Q: How does a helical binder grip a surface where greasy side chains lie among exposed backbone groups, which are costly to bury without hydrogen-bond partners? That is the problem posed by this cold shock domain-containing protein from Chloroflexota.

The target is: MSSRLRAVTCQRCGSGFVLTTNYLDLLARRGVKVVVPALCPTCFLATGPLRKERGKVKWFDSRKHYGFIITEEGREIFFHEKQILGDGLDGPKEGQVALFHVRYRVEGPEALNVELTRG

The starting 68-residue minibinder is: QSEEELIRRLRRIFRRAGLSRRLQRRLLRALRRSLRKIRRGTMTPEDEEFYRTLMVHINPVIDLVEMQ

The predicted pose of the binder on its target:
């Protein structure tokens, strides 16, 4: 089977890794959502299926429906309003502690299942 | 049976590809975990996404070794 290789740079550690397009094409033909990994195998495995991380809301724009969380390590992580758990009227506030899962996409990391706490 | 044969084949492939022993163990452990969930019918959508991504990482290694 002839395979076309695609080089990708890991968003977490910067190392290079490769993908083959034949498997991605197979998934697409079967109607499966195809996600290009943003992490090398080592970093992907280190995050596990979904790991809880902690950070604070850096800012949130209710008109644009998104904001950013800053982690204890200083990473800025995008989150969309739809990912916020619960049914609050206030929306996220700067400095609020957030617990969330991180999905690494080629466009950058995204916070999922965002739990906001008081303080 | 067929899971064990797959694991043995992948272990051989990973060795030929020159993956570190730590990475070999972690990939195989992750695969075994996913296969167990498939066998038990306990896969969540998050488990399915993890498995697909895991296979996207494993397939290039298989292709590289078996093209030679």
């Amino acid at each position: 089977m002839s395979s076309r290789l695609r080089a990708v740079t890991c968003q977490r550690c910067g190392s290079g890794f490769v993908l083959t397009t034949n498997y991605l094409d197979l998934l697409a033909r079967r109607g499966v959502k195809v996600v290009v990994p943003a992490l090398c195998p080592t970093c992907f495995l280190a995050t596990g299926p979904l790991r809880k991380e902690r950070g604070k809301v850096k800012w949130f724009d209710s008109r644009k429906h998104y904001g950013f969380i800053i982690t204890e390590e200083g990473r800025e992580i995008f989150f969309h309003e739809k990912q916020i758990l619960g049914d609050g009227l206030d929306g996220p506030k700067e400095g609020q502690v957030a617990l969330f899962h991180v999905r690494y996409r080629v466009e950058g990391p995204e916070a999922l299942n965002v739990e906001l706490t008081r303080g | 049976q067929s899971e064990e044969e797959l694991i043995r084949r992948l272990r051989r492939i990973f060795r030929r590809a020159g993956l570190s022993r730590r990475l070999q163990r972690r990939l195989l452990r992750a695969l075994r975990r996913s296969l167990r969930k498939i066998r038990r019918g306990t896969m969540t959508p998050e488990d399915e996404e993890f498995y697909r991504t895991l296979m996207v990482h494993i397939n290039p290694v298989i292709d590289l070794v078996e093209m030679q």

A: It has to suit both shape and polarity. Every structure here, and every verdict on whether binding rises, falls or holds, is computed rather than measured. Mutations go into the working design, meaning the best binder so far, and residues are the binder's unless assigned to the target.

Q: In helix 2, R40 has no lasting target contact, while F50 in helix 3 rests on target F44, G48 and P49. Is R40N/F50W worth synthesizing for tighter binding?

A: No, it is predicted to bind worse. No reliable bound structure emerges, and the two mutations' effects can't be separated here.

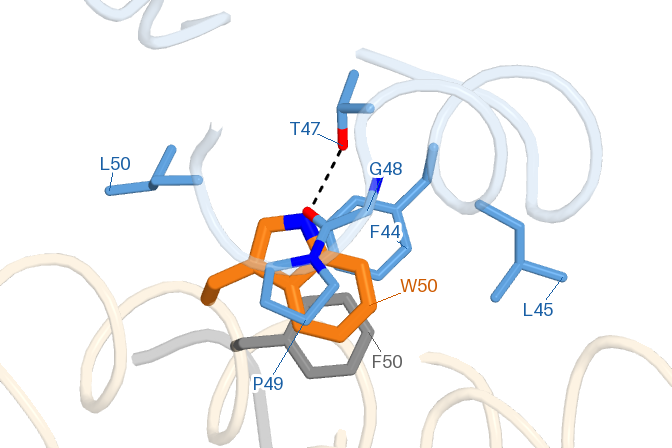
F50W is shown with the old side chain gray, the new one orange, and target residues including F44, G48 and P49 blue. In every panel, a dashed line is a polar contact in that particular model; the discussion ignores those that don't recur across predictions.

Q: R26 in helix 2 lies against target L45 and hydrogen-bonds to its backbone. Is R26Y worse than the working design?

A: Yes, predicted binding is far worse. Its placement is uncertain, but tyrosine may be unable to reproduce arginine's flexible reach to the backbone.

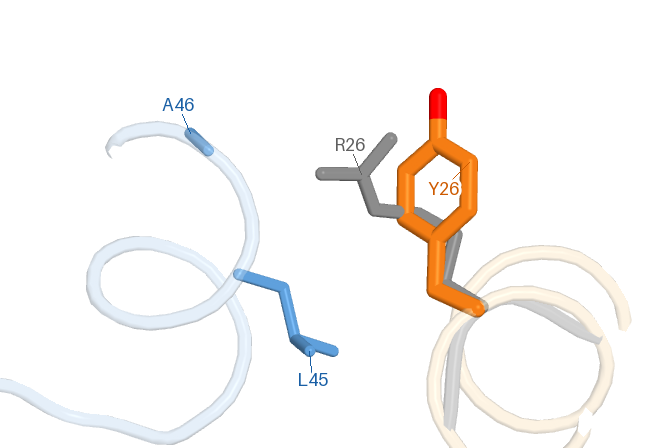
R26Y is overlaid on the earlier pose beside target L45 and A46.

Q: H57 in helix 3 nestles among target F17, P37, C40, P41 and F44, hydrogen-bonding to the backbone of target L39. Does H57Y improve binding?

A: No, computed binding drops sharply, with no dependable pose. Tyrosine is probably too long to fit this niche and keep that bond.

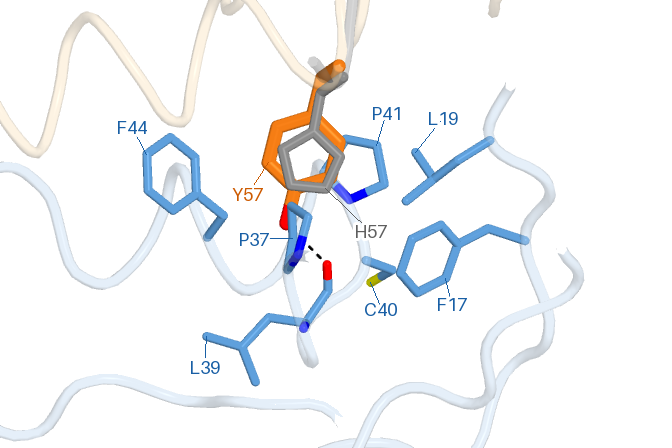
H57Y is shown among target F17, P37, L39, C40, P41 and F44.

Q: L23 in helix 2 grazes target P41, T42 and L45, near R26's backbone bond. Does L23I/R26N retain, exceed or fall short of the working design's binding?

A: It falls far short in the prediction, and its placement is unresolved. Asparagine may lack arginine's reach, though either mutation could be responsible.

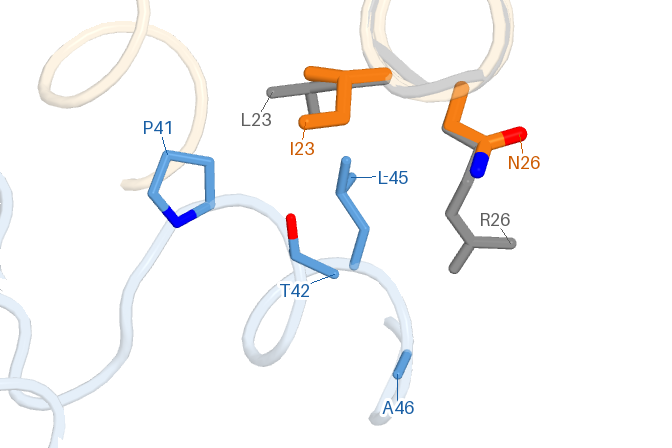
L23I/R26N is overlaid on the earlier pose near target P41, T42 and L45.

Q: N59 in helix 3 leans on target Y23. Does the binder do better with N59Y?

A: No, predicted binding is about the same. Tyrosine meets the same partner and finds no others, while D63 loses its hydrogen bond to target N22. N59 stays.

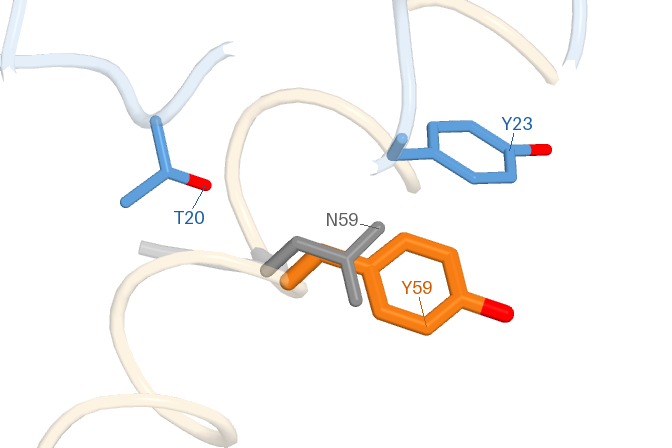
N59Y is shown beside target T20 and Y23.

Q: D63 in helix 3 hydrogen-bonds to target T20 and N22, and H57 fills its niche. Is H57Y/D63E worth making?

A: No, it is expected to bind worse. Losing histidine is the likely cause, given H57Y alone. This drop is smaller, but there is no trustworthy structure to explain why.

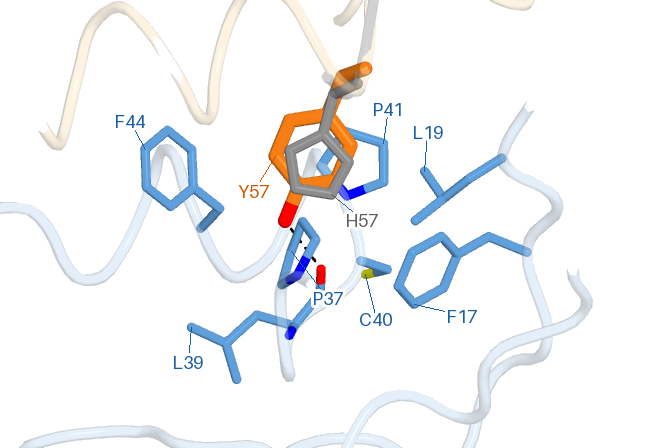
The H57Y mutation of this pair is shown near target F17, P37, L39 and F44.

Q: T53 in helix 3 touches target P37 and F44. Is T53L worse than the working design?

A: Yes, much worse by prediction, with no settled pose. Threonine branches right beside the backbone and leucine farther out, so the trouble may be shape.

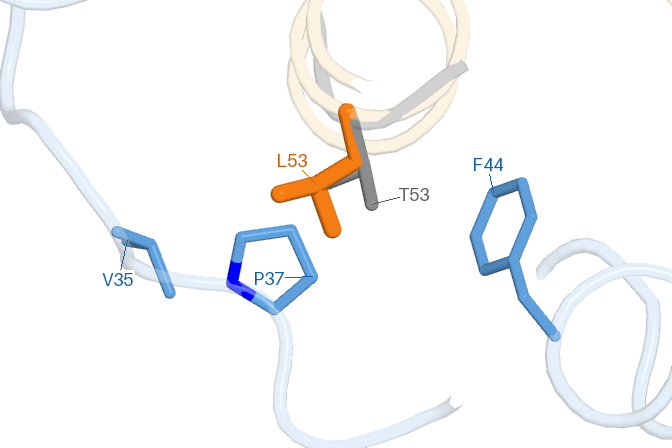
T53L is superimposed on the earlier pose with target V35, P37 and F44.

Q: V56 in helix 3 contacts target Y23, L24 and P37. Does V56F strengthen binding?

A: No, modelled binding stays about level. The ring also reaches target L27 and V34, while D63's bond to target N22 disappears. Extra contact brings no clear benefit, so V56 stays.

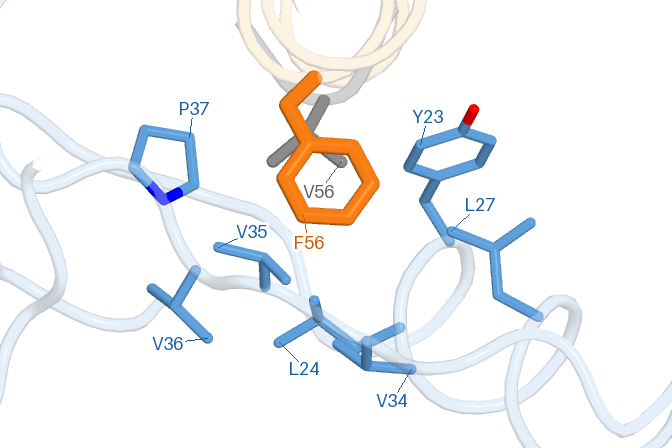
V56F is shown among target Y23, L24, L27, V34 and P37.

Q: The binder's L27 in helix 2 meets target L45, and L54 in helix 3 meets target F44. Does L27A/L54E match, beat or trail the working design?

A: It is predicted to trail badly and can't be placed reliably. Trimming one leucine and putting a charge in place of the other probably spoils the hydrophobic cover over those target residues.

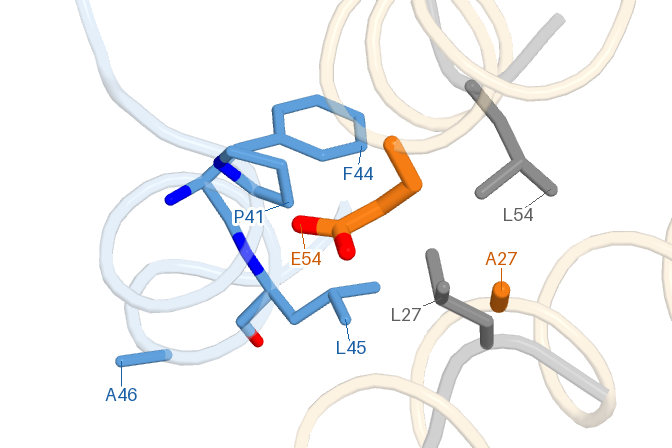
L27A/L54E is overlaid on the earlier pose by target F44 and L45.

Q: Does the binder do better with just L54I, at that contact with target F44?

A: No, predicted binding is far weaker. No convincing complex emerges, but since isoleucine is similarly greasy, leucine's particular shape seems to matter.

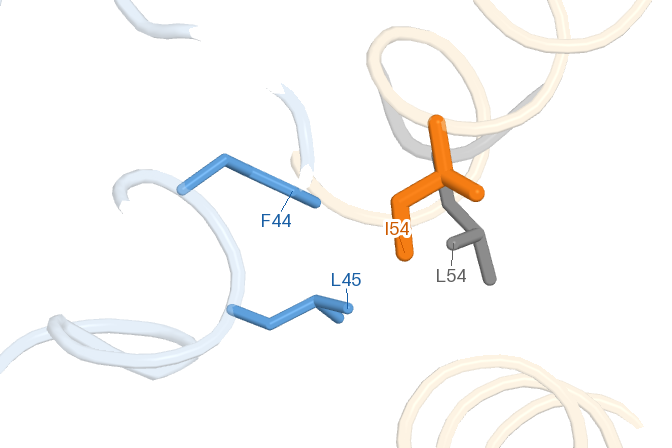
L54I is superimposed on the earlier pose beside target F44 and L45.

Q: F50 covers target F44, G48 and P49. Is F50L worth synthesizing?

A: No, it is expected to bind far worse. The pose is uncertain, but this stretch of the target may need a broad aromatic face.

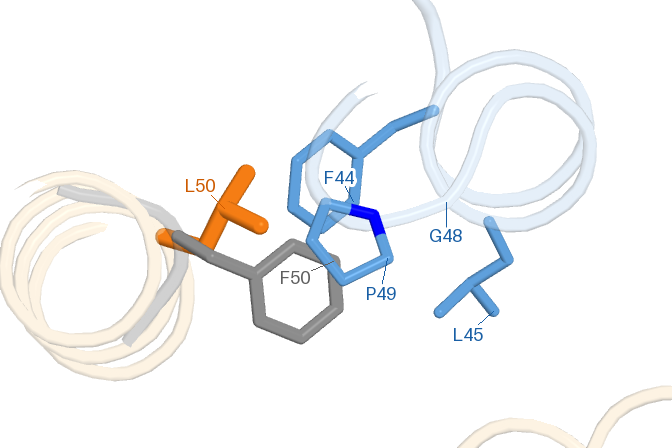
F50L is overlaid on the earlier pose against target F44, G48 and P49.

Q: A30 in helix 2 only brushes target L45. Is A30Q worse than the working design?

A: Yes, the computed loss is large, with no credible bound arrangement. So light a contact explains little, though there may be no room for a longer side chain.

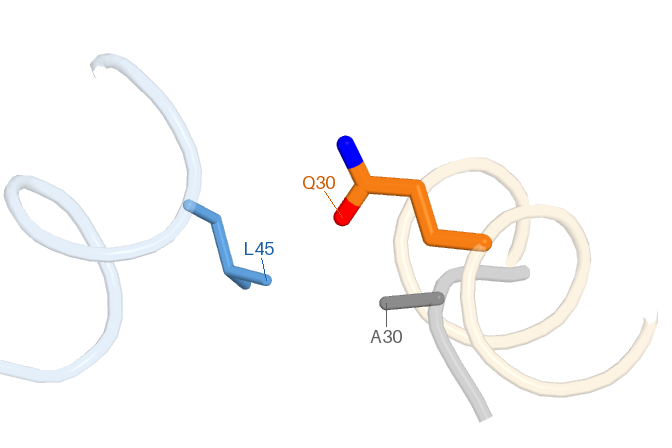
A30Q is laid onto the earlier pose next to target L45.

Q: P60 in helix 3 sits against target V18, L19 and T20. Does P60N improve binding?

A: Yes, predicted binding rises greatly, and this becomes the working design. N60 hydrogen-bonds to the backbone of target V18 and T20 and to that threonine's side chain, while still touching target L19. Its amide probably satisfies polar groups that proline could only cover, and removing proline may also relax the helix. Elsewhere, E46, L64 and M67 gain contacts with target H101, T20 and L5 respectively, while H57 loses target F17 and D63 its bond to target N22.

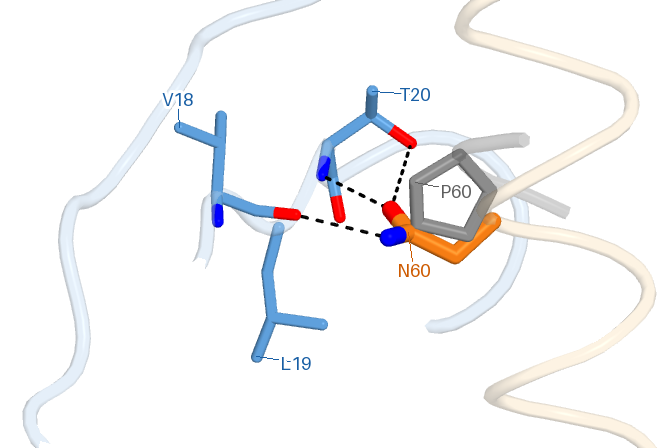
P60N is shown alongside target V18, L19 and T20.

Q: In this design, V56 touches target Y23, L24 and P37, and D63 hydrogen-bonds to target T20. Does V56Q/D63N retain, exceed or fall short of its binding?

A: It falls short in the prediction. Q56 trades valine's packing for a bond to the backbone of target V35, N63 touches target T20 without bonding, and M55 loses target Y23. Either the lost packing or the lost bond could account for it.

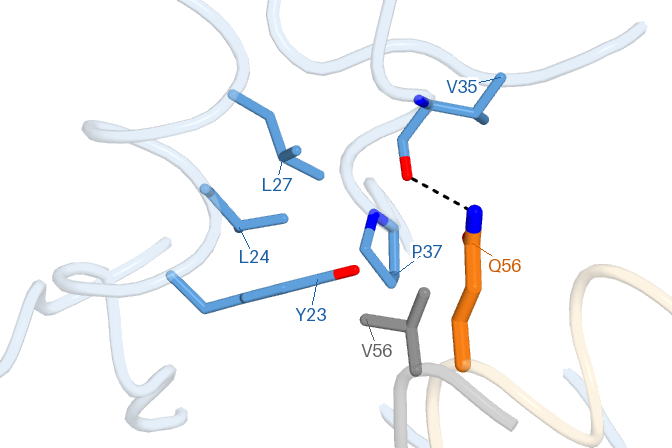
V56Q is shown with target Y23, L24, V35 and P37.

Q: K37 in helix 2 has no persistent partner on the target. Is binding better with K37L?

A: No, it is computed to be about the same. Leucine doesn't engage the target either, and K37 stays.

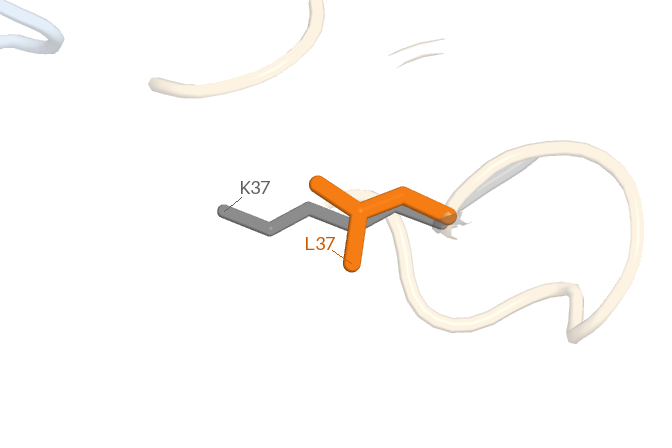
K37L is shown with no target residue near enough to draw.

Q: E46 in helix 3 touches target L50 and H101, hydrogen-bonding to the latter. Is E46Q worth making?

A: Probably not, as predicted binding looks unchanged. Glutamine keeps both contacts without the bond, suggesting that neither bond nor charge contributes much. E46 stays.

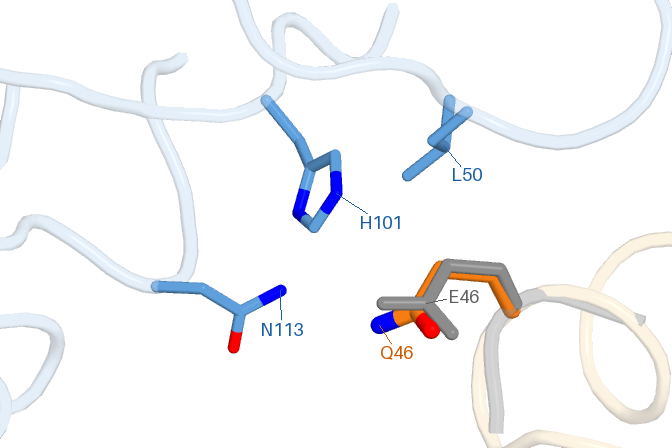
E46Q is shown near target L50, H101 and N113.

Q: R52 in helix 3 now just skims target V32. Is R52N worse than the working design?

A: No, their modelled binding is comparable. Asparagine gives up a contact that was apparently dispensable, and the mutation isn't carried forward.

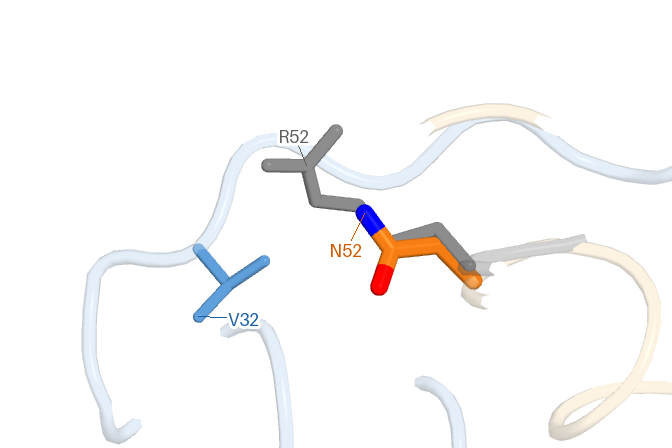
R52N is shown beside target V32.

Q: F50 still lies on target F44, G48 and P49, and T53 on target F44. Does the binder do better with F50W/T53I?

A: Yes, it is predicted to bind better, and both mutations are kept. W50 retains the old contacts, adds target L45 and hydrogen-bonds to target T47, while I53 touches target P37 and F44. R26 gains a bond to the backbone of target T42, E49's salt bridge moves from target R103 to R105, and E46 stops packing against target H101.

Tryptophan plausibly supplies a wider face with a hydrogen-bond donor, while isoleucine adds hydrophobic bulk and, unlike leucine, keeps threonine's branching. Neither can be credited alone, particularly as F50W fares worse when paired with R40N in the starting design.

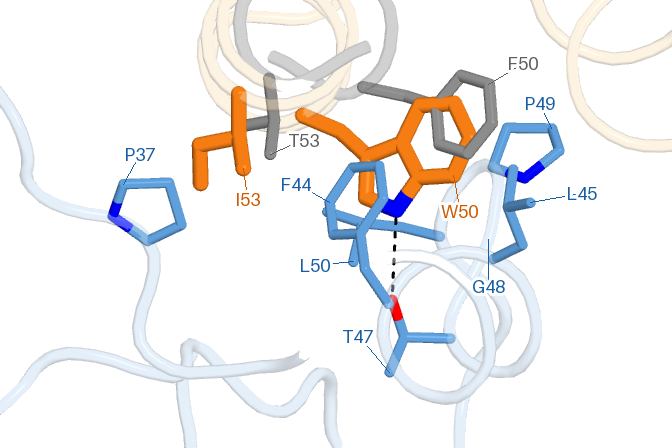
F50W/T53I is shown among target P37, F44, L45, T47, G48 and P49.

Q: Which design comes out best overall?

A: The one carrying F50W/T53I/P60N, which has a confidently modelled interface and far better predicted binding than the start.

Its sequence is: QSEEELIRRLRRIFRRAGLSRRLQRRLLRALRRSLRKIRRGTMTPEDEEWYRILMVHINNVIDLVEMQ

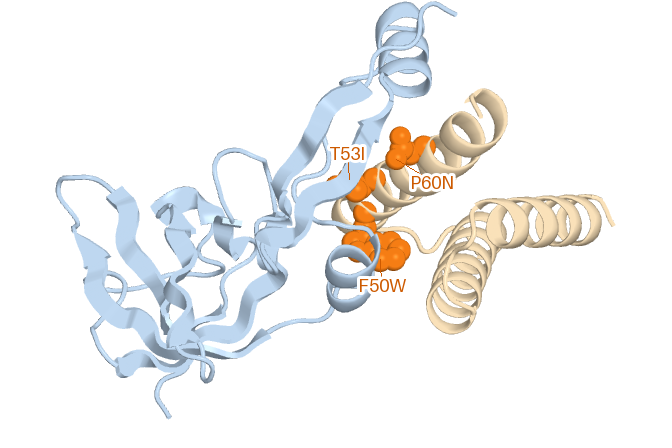
The whole final complex is shown with the target pale blue, the binder pale orange and the changed side chains as orange spheres.

Q: What does this target want from a binder?

A: The predictions favor closely fitted hydrophobic cover over target P37, F44 and L45. That means an aromatic ring at binder position 50 and a beta-branched side chain at 53, best as tryptophan with isoleucine, plus leucine at 54 and probably 27. Position 56 accepts valine or phenylalanine against target Y23 and L24.

They also favor polar groups that reach the target's backbone: arginine at 26, histidine at 57 and asparagine at 60, the clearest single gain. Aspartate at 63 appears to support them at target T20.

They argue against tyrosine at 26 or 57, leucine at 50 or 53, isoleucine at 54 and glutamine in place of the small A30. The mutations tried at 37, 46, 52 and 59 make little predicted difference.